# Side-chain substitutions in a minibinder against a BolA family regulator

An arginine projected from a helix of the target, a BolA family transcriptional regulator, into a cluster of acidic, polar and nonpolar side chains on an 83-residue helical minibinder. All structures and effects on binding described here were computed, and none was measured.

Target sequence: MAQMAMKDTISNKLQEAFTPESLQVVDESHLHEGHAGHRPGGETHFRVYIVSAAFKGKSRVDRHRMINSALAAELSGGVHALAIHAQAPGEG

Starting binder sequence: QNPLDIDFANPTDAQLDALLEKFESDPEAVQIIVLFSQYLRSGDEVIKKKLRKMFKEAKKYYKKVGAKDQLELVNKIEKVVNQ

Co-folded model of the target and the binder:
């Protein structure tokens, strides 16, 4: 049986950490060919759209810190970078 | 004002937000900024080691492609991390 895709692992961890009202995780590895950290086989760059009450009152950099902490294992492993769009409900 | 013209040894979150906005299309630069902000809070040697590896790879790439703003960012962060 194939292992769970990294996109699904990221989605599951963000659901658990932030109980978001909406969440979309997109594999964008193909857009970063030639960049540092790109590897054959992909799954190195992801875009995250997340809306969660956990982000109320948090600065942009704090929201990045929170997401990086929730995904620390993945960022230490195969995920090189995240493009993060994090909002509190009603921001956007 | 130029988001790179700040005191990188003691940036405010507002200044870090401005850097994130300036480099929003470059996830590698964003990751360096976020790890740097975590290092400033923690002094975590694991984060420092990761940043040093990222500096080396990022400078090589940014020099190759002529990304002057990204090079300035990385050089300024590296100066603080290596002190």
């Amino acid at each position: 049986m194939a292992q769970m895709a990294m996109k699904d692992t990221i989605s599951n961890k963000l659901q658990e950490a932030f109980t978001p009202e909406s969440l979309q995780v997109v594999d964008e590895s193909h857009l970063h060919e030639g960049h540092a950290g790109h590897r054959p086989g992909g799954e190195t760059h992801f875009r995250v759209y997340i809306v969660s009450a956990a982000f109320k009152g948090k600065s942009r950099v704090d929201r990045h810190r929170m997401i990086n902490s929730a995904l620390a294992a993945e960022l230490s492993g195969g995920v090189h970078a995240l493009a993060i769009h994090a909002q509190a409900p009603g921001e956007g | 004002q130029n988001p790179l013209d700040i005191d990188f040894a003691n940036p405010t979150d507002a200044q870090l937000d401005a850097l994130l906005e300036k480099f929003e299309s470059d996830p590698e630069a964003v990751q360096i900024i976020v790890l740097f902000s975590q290092y400033l809070r923690s002094g975590d040697e694991v984060i420092k080691k990761k940043l040093r590896k990222m500096f080396k790879e990022a400078k090589k790439y940014y020099k190759k492609v002529g990304a002057k703003d990204q090079l300035e960012l990385v050089n300024k962060i590296e100066k603080v991390v290596n002190q």

That arginine, R65, shared its helix with target R60, V61, D62, H64 and N68. Binder helices 1 and 2 lay against this surface, while helix 3 reached the target loop around H35. Each candidate carried one mutation and was compared with the incumbent, the best design up to that point. Mutations were carried forward only where stated.

## E57V

Binder E57, on helix 3, grazed target A36. With valine there, predicted binding was flat against the incumbent. V57 rested against A36, but this small nonpolar contact apparently added little.

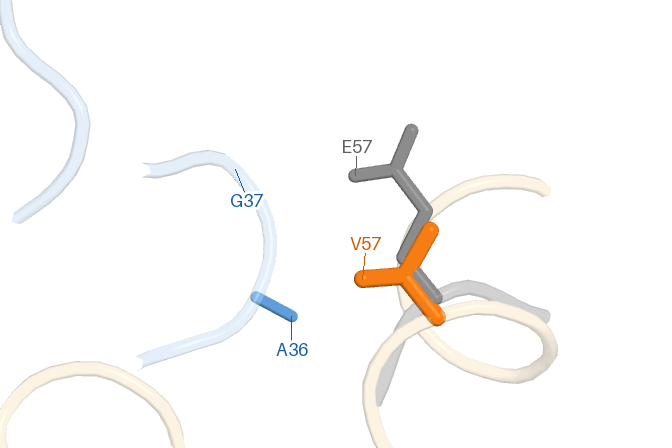
E57V beside target A36 and G37, with the old side chain gray, the new one orange and target residues blue. Only one of the repeated predictions is pictured each time, with dashes for its possible hydrogen bonds; the text follows the consensus of the predictions, so the two can differ.

## L16M

Binder L16, on helix 1, lay against target V61. The L16M variant was predicted to engage the target as strongly as the incumbent did. Methionine kept the contact, suggesting an even exchange between similarly sized hydrophobic residues.

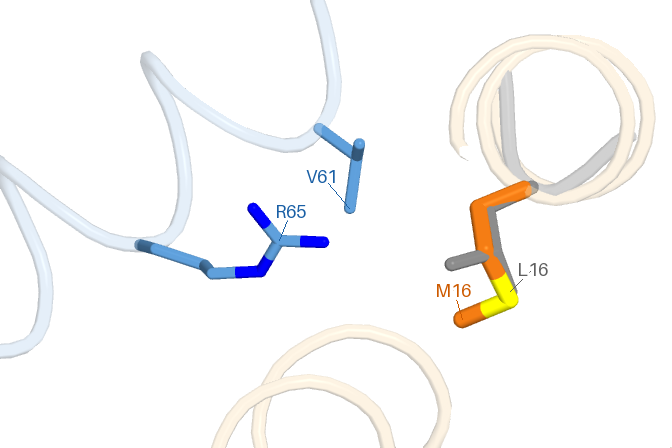
L16M with target V61 and R65.

## K22Y

Binder K22, on helix 1, had no persistent contact with the target. The K22Y variant's computed affinity probably stayed level with the incumbent's. Tyrosine also found no steady partner, consistent with a position outside the interface.

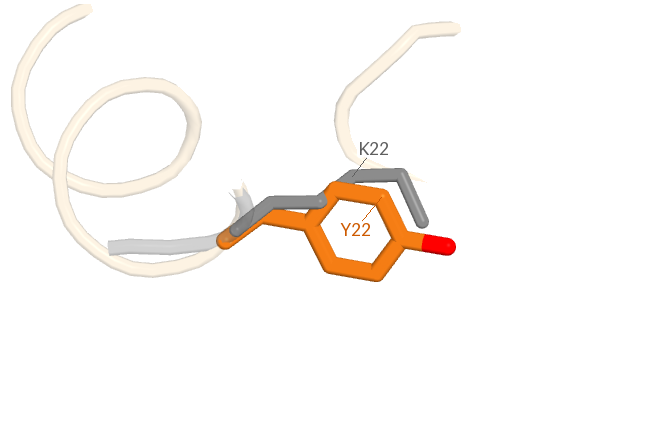
K22Y, with no target residue near enough to draw.

## S37Q

Binder S37, on helix 2, hydrogen-bonded to target R65. Glutamine sent predicted binding far below the incumbent's. Q37 still bonded to R65 and also touched target V61, but R65 lost its salt bridge with binder D13 and its packing with binder R41. The longer side chain probably disturbed the arrangement around the arginine.

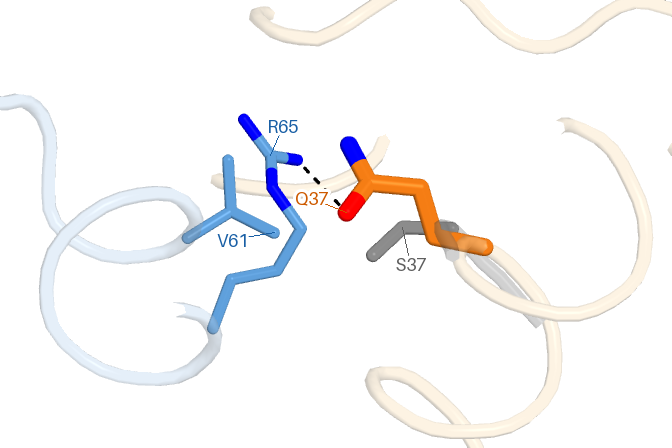
S37Q with target V61 and R65.

## L16F

Binder L16, in contact with target V61, was replaced by phenylalanine. In the model, this variant engaged the target more strongly than the incumbent did, and L16F was carried forward. F16 had the same partner, so the contacts alone did not explain the gain. A broad, rigid ring may have covered the valine better than leucine or methionine could.

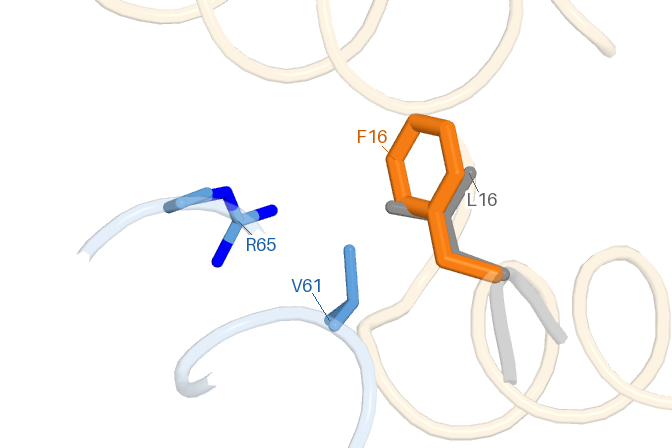
L16F beside target V61 and R65.

## D13K

Binder D13, on helix 1, touched target V61 and formed a salt bridge with R65, close to the like-charged D62. The D13K variant's predicted affinity probably sank below the incumbent's. K13 paired with target D62 instead, and binder R41 lost its own bridge to D62. The new ion pair apparently did not repay those it displaced.

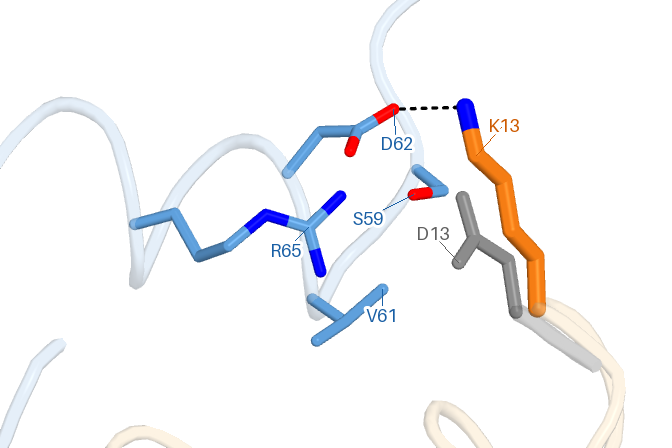
D13K among target S59, V61, D62 and R65.

## E57V with F16 in place

Binder E57 now skimmed target A36, G37 and H80. Valine left computed binding unchanged from the incumbent's. V57 only brushed A36 and G37, probably burying too little surface to matter.

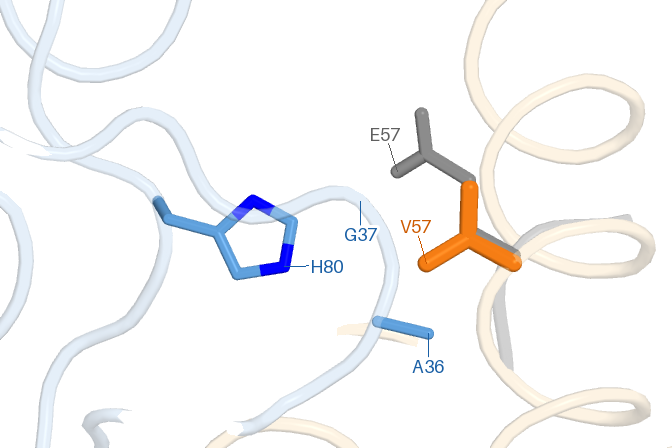
E57V near target A36, G37 and H80.

## V30G

Binder V30, on helix 2, made marginal contact with target H64. The V30G variant was expected to engage the target about as strongly as the incumbent. Glycine had no lasting contact, while binder P27 gained one with target A83. The valine seemed to contribute little.

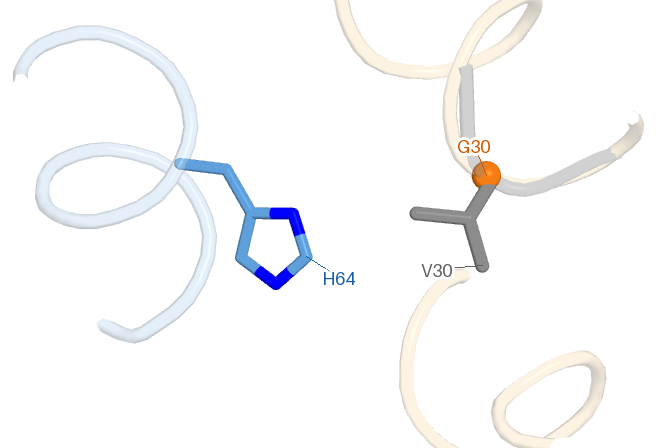
V30G beside target H64.

## V34D

Binder V34, on helix 2, nestled against target H64, R65 and N68. With aspartate, modelled affinity probably fell below the incumbent's. D34 hydrogen-bonded to H64 and N68, and new packing appeared elsewhere, but binder Q31 lost its bond to target N68 and binder R41 its bridge to target D62. Burying a charge may have cost more than the new bonds returned.

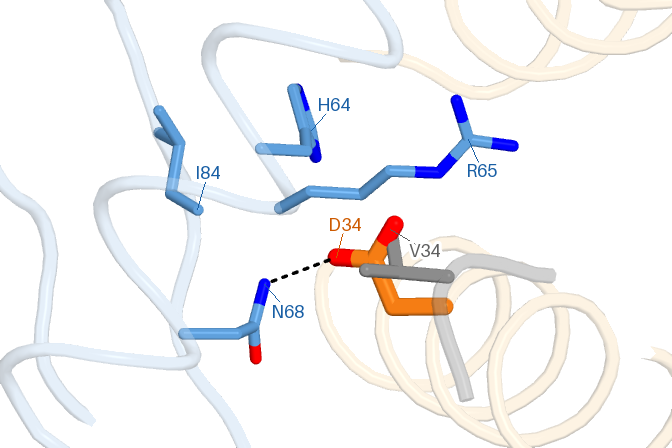
V34D with target H64, R65, N68 and I84.

## E57R

Binder E57, at the fringe of target A36, G37 and H80, became arginine. Predicted binding was flat relative to the incumbent. R57 only grazed A36 and H80, and binder Y61 lost its hydrogen bond to target H35. Charge at position 57 appeared unimportant.

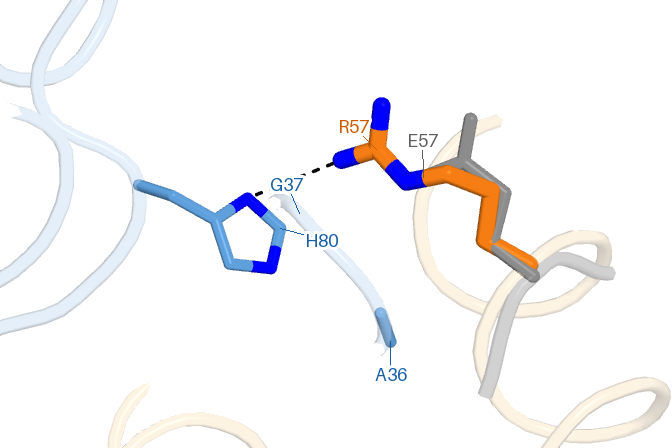
E57R near target A36, G37 and H80.

## D13H

Histidine replaced binder D13, the salt-bridge partner of target R65. The variant was predicted to engage the target far less strongly than the incumbent did. H13 still touched target V61 but offered R65 only a hydrogen bond. Binder V34 lost its packing with target R65, binder R41 its bridge to target D62, and binder Y61 its bond to target H35. Together with D13K, this suggested a need for negative charge here.

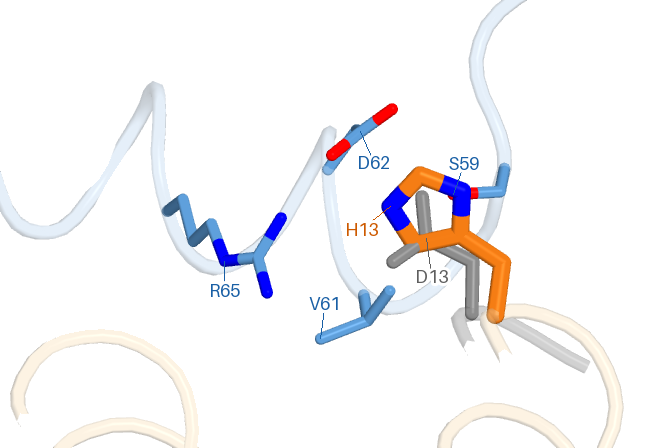
D13H among target S59, V61, D62 and R65.

## E28D

In the incumbent, binder E28 on helix 2 leaned on target H80. The E28D variant's computed affinity probably rose above the incumbent's, and the mutation was retained. D28 hydrogen-bonded to H45 on a target strand. Binder P27 gained contact with target A83, and binder Q31 with target A81 and the L82 backbone, although some contacts with the target helix lapsed. The shorter acid may have let helix 2 settle closer to the strands.

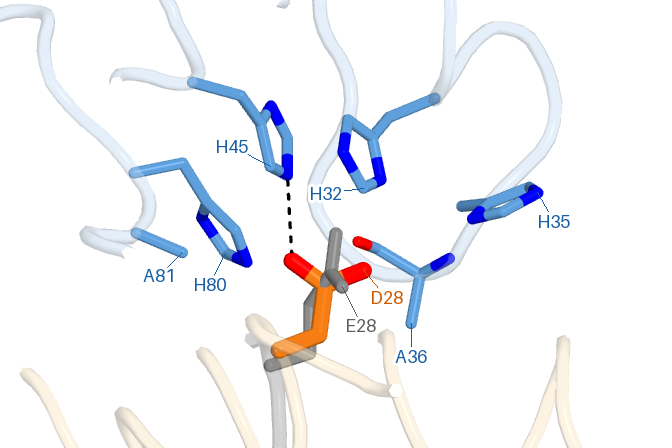
E28D with target H32, H35, A36, H45, H80 and A81.

## P27L

Binder P27, early in helix 2, sat against target H32 and A83. Leucine brought predicted binding down from the incumbent's. L27 kept A83 but lost H32, and the bond from binder D28 to target H45 disappeared, despite new hydrogen bonds from helix 1. Proline's compact, rigid ring probably helped position its neighbor.

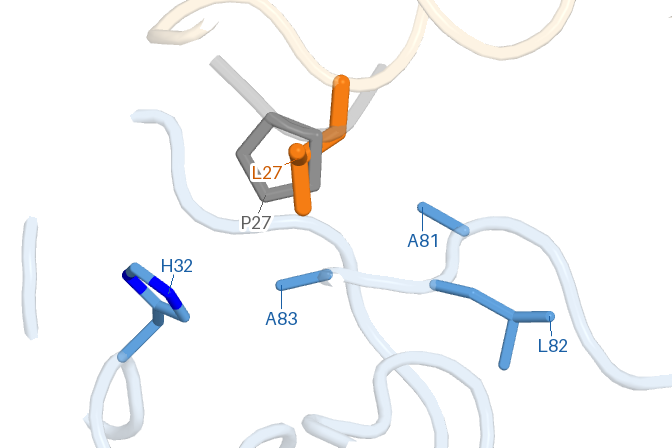
P27L with target H32, A81, L82 and A83.

## Q38M

Binder Q38, on helix 2, hydrogen-bonded to target S69 and the R65 backbone. The Q38M variant engaged the target more strongly in the model and became the incumbent. M38 lay along target R65, N68 and S69. Its flexible nonpolar chain plausibly gained more from burial than glutamine had from hydrogen bonds that compete with water.

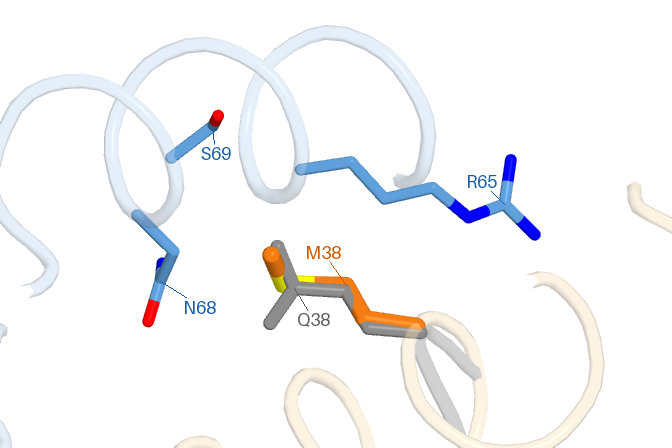
Q38M beside target R65, N68 and S69.

## M38H

Binder M38, spanning target R65, N68 and S69, was changed to histidine. Predicted affinity probably dropped below the incumbent's. H38 reached only R65, while binder K50 lost its bond to the target V79 backbone and binder M54 its contact with target H80. The stiffer, more polar ring seemed unable to follow the helix surface.

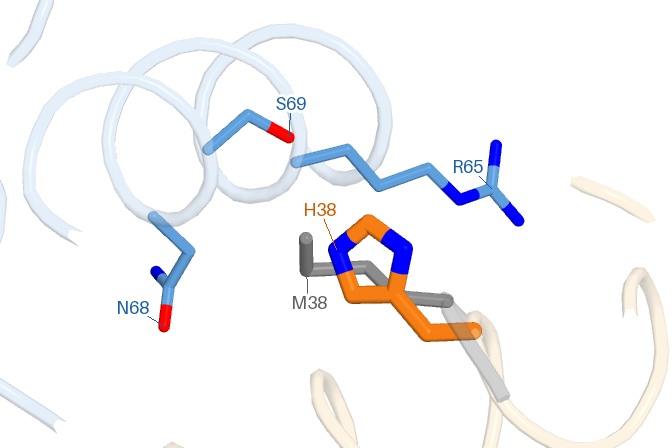
M38H beside target R65, N68 and S69.

## D17Q

Binder D17, on helix 1, touched target R60 and bonded to the V61 backbone. With glutamine, modelled binding was level with the incumbent's. Q17 bonded to target S59 and the R60 backbone and rested on V61, apparently an equivalent way to hold the start of that helix.

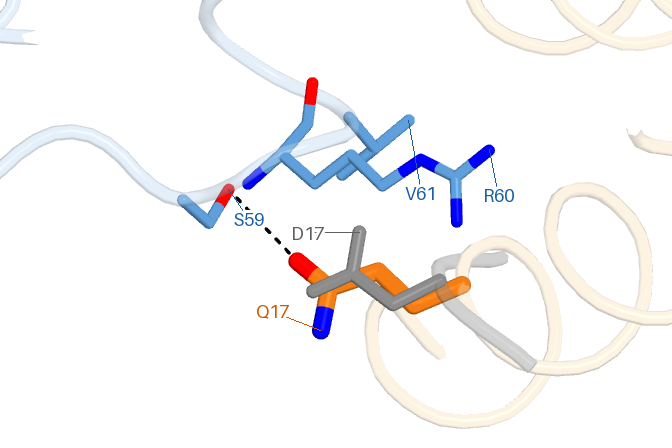
D17Q with target S59, R60 and V61.

## E57S

Binder E57 by now lay against target A36. The E57S variant was predicted to engage the target as strongly as the incumbent did. Serine scarcely reached A36, again suggesting that this contact was dispensable.

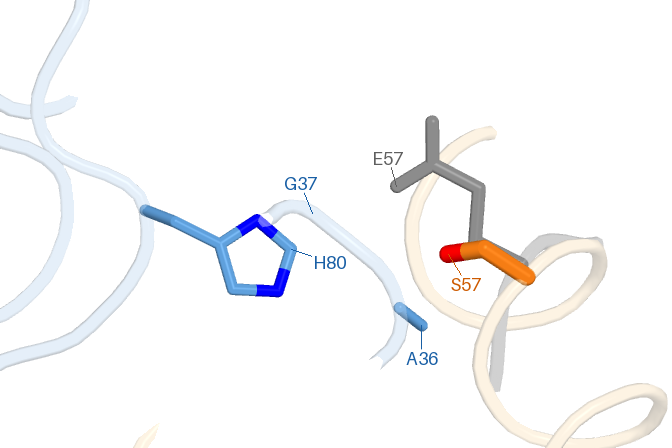
E57S near target A36, G37 and H80.

## V30G with D28 and M38 in place

Binder V30 still only brushed target H64. The V30G variant's expected affinity probably remained level with the incumbent's. G30 made no steady contact, and binder D17 regained a bond to the target R60 backbone. Any cost of placing glycine in a helix was not evident.

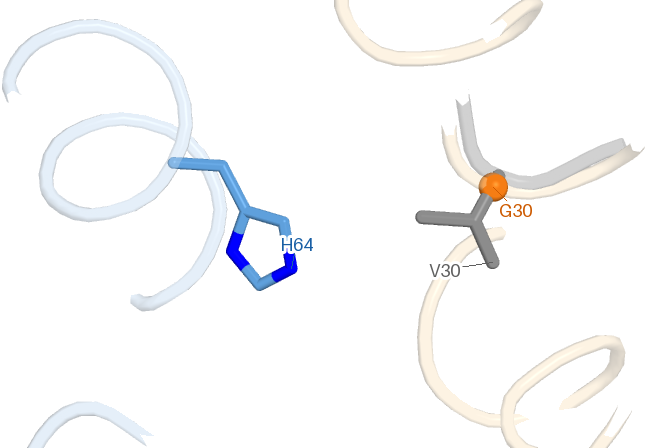
V30G next to target H64.

## V34H

Binder V34 was seated against target H64 and N68. Histidine put predicted binding far below the incumbent's. The complex could not be modelled reliably, so no new contacts could be assigned. Taken with V34D, the result suggested a snug site unsuited to polar or bulky groups.

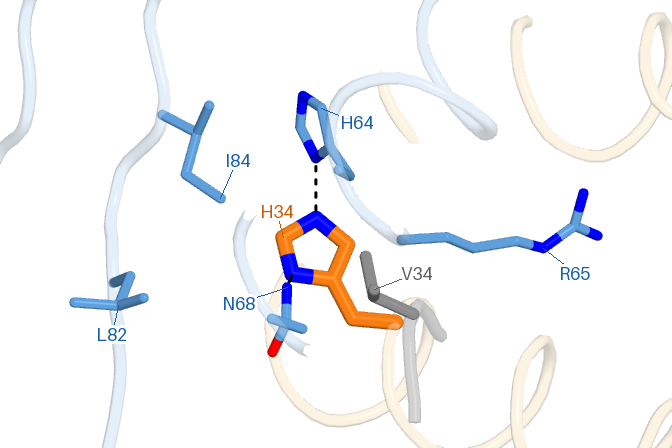
V34H with target H64, R65, N68, L82 and I84.

## L16F+E28D+Q38M

The best design of the series combined L16F+E28D+Q38M. Its interface was modelled with confidence, and its predicted binding ranked far above that of the starting design.

Final binder sequence: QNPLDIDFANPTDAQFDALLEKFESDPDAVQIIVLFSMYLRSGDEVIKKKLRKMFKEAKKYYKKVGAKDQLELVNKIEKVVNQ

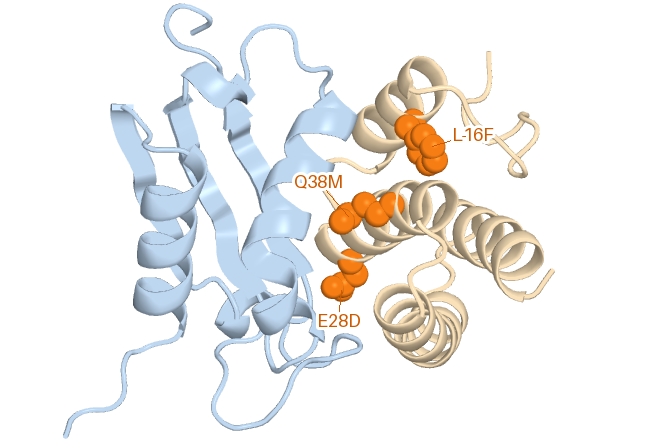
The final complex, with the target pale blue, the binder pale orange and the side chains of L16F+E28D+Q38M as orange spheres.

Along the target helix, the predictions favored hydrophobic cover: an aromatic ring at binder position 16 over target V61, a compact valine at 34 against target H64 and N68, and methionine at 38 across target R65, N68 and S69. Around target R65 they favored an acid at binder position 13 and a small hydrogen-bonding residue at 37, with binder R41 bridging to target D62. Toward the target strands, they preferred proline at binder position 27 and a short acid at 28 that reached target H45.

Binder positions 17, 22, 30 and 57 tolerated the substitutions tried, without predicted benefit. The predictions argued against removing the acid at 13, replacing the proline at 27 with leucine, lengthening 37 to glutamine, or placing aspartate at 34 or histidine at 34 or 38. A new hydrogen bond or salt bridge was a poor guide to predicted affinity when it came at the expense of neighboring contacts.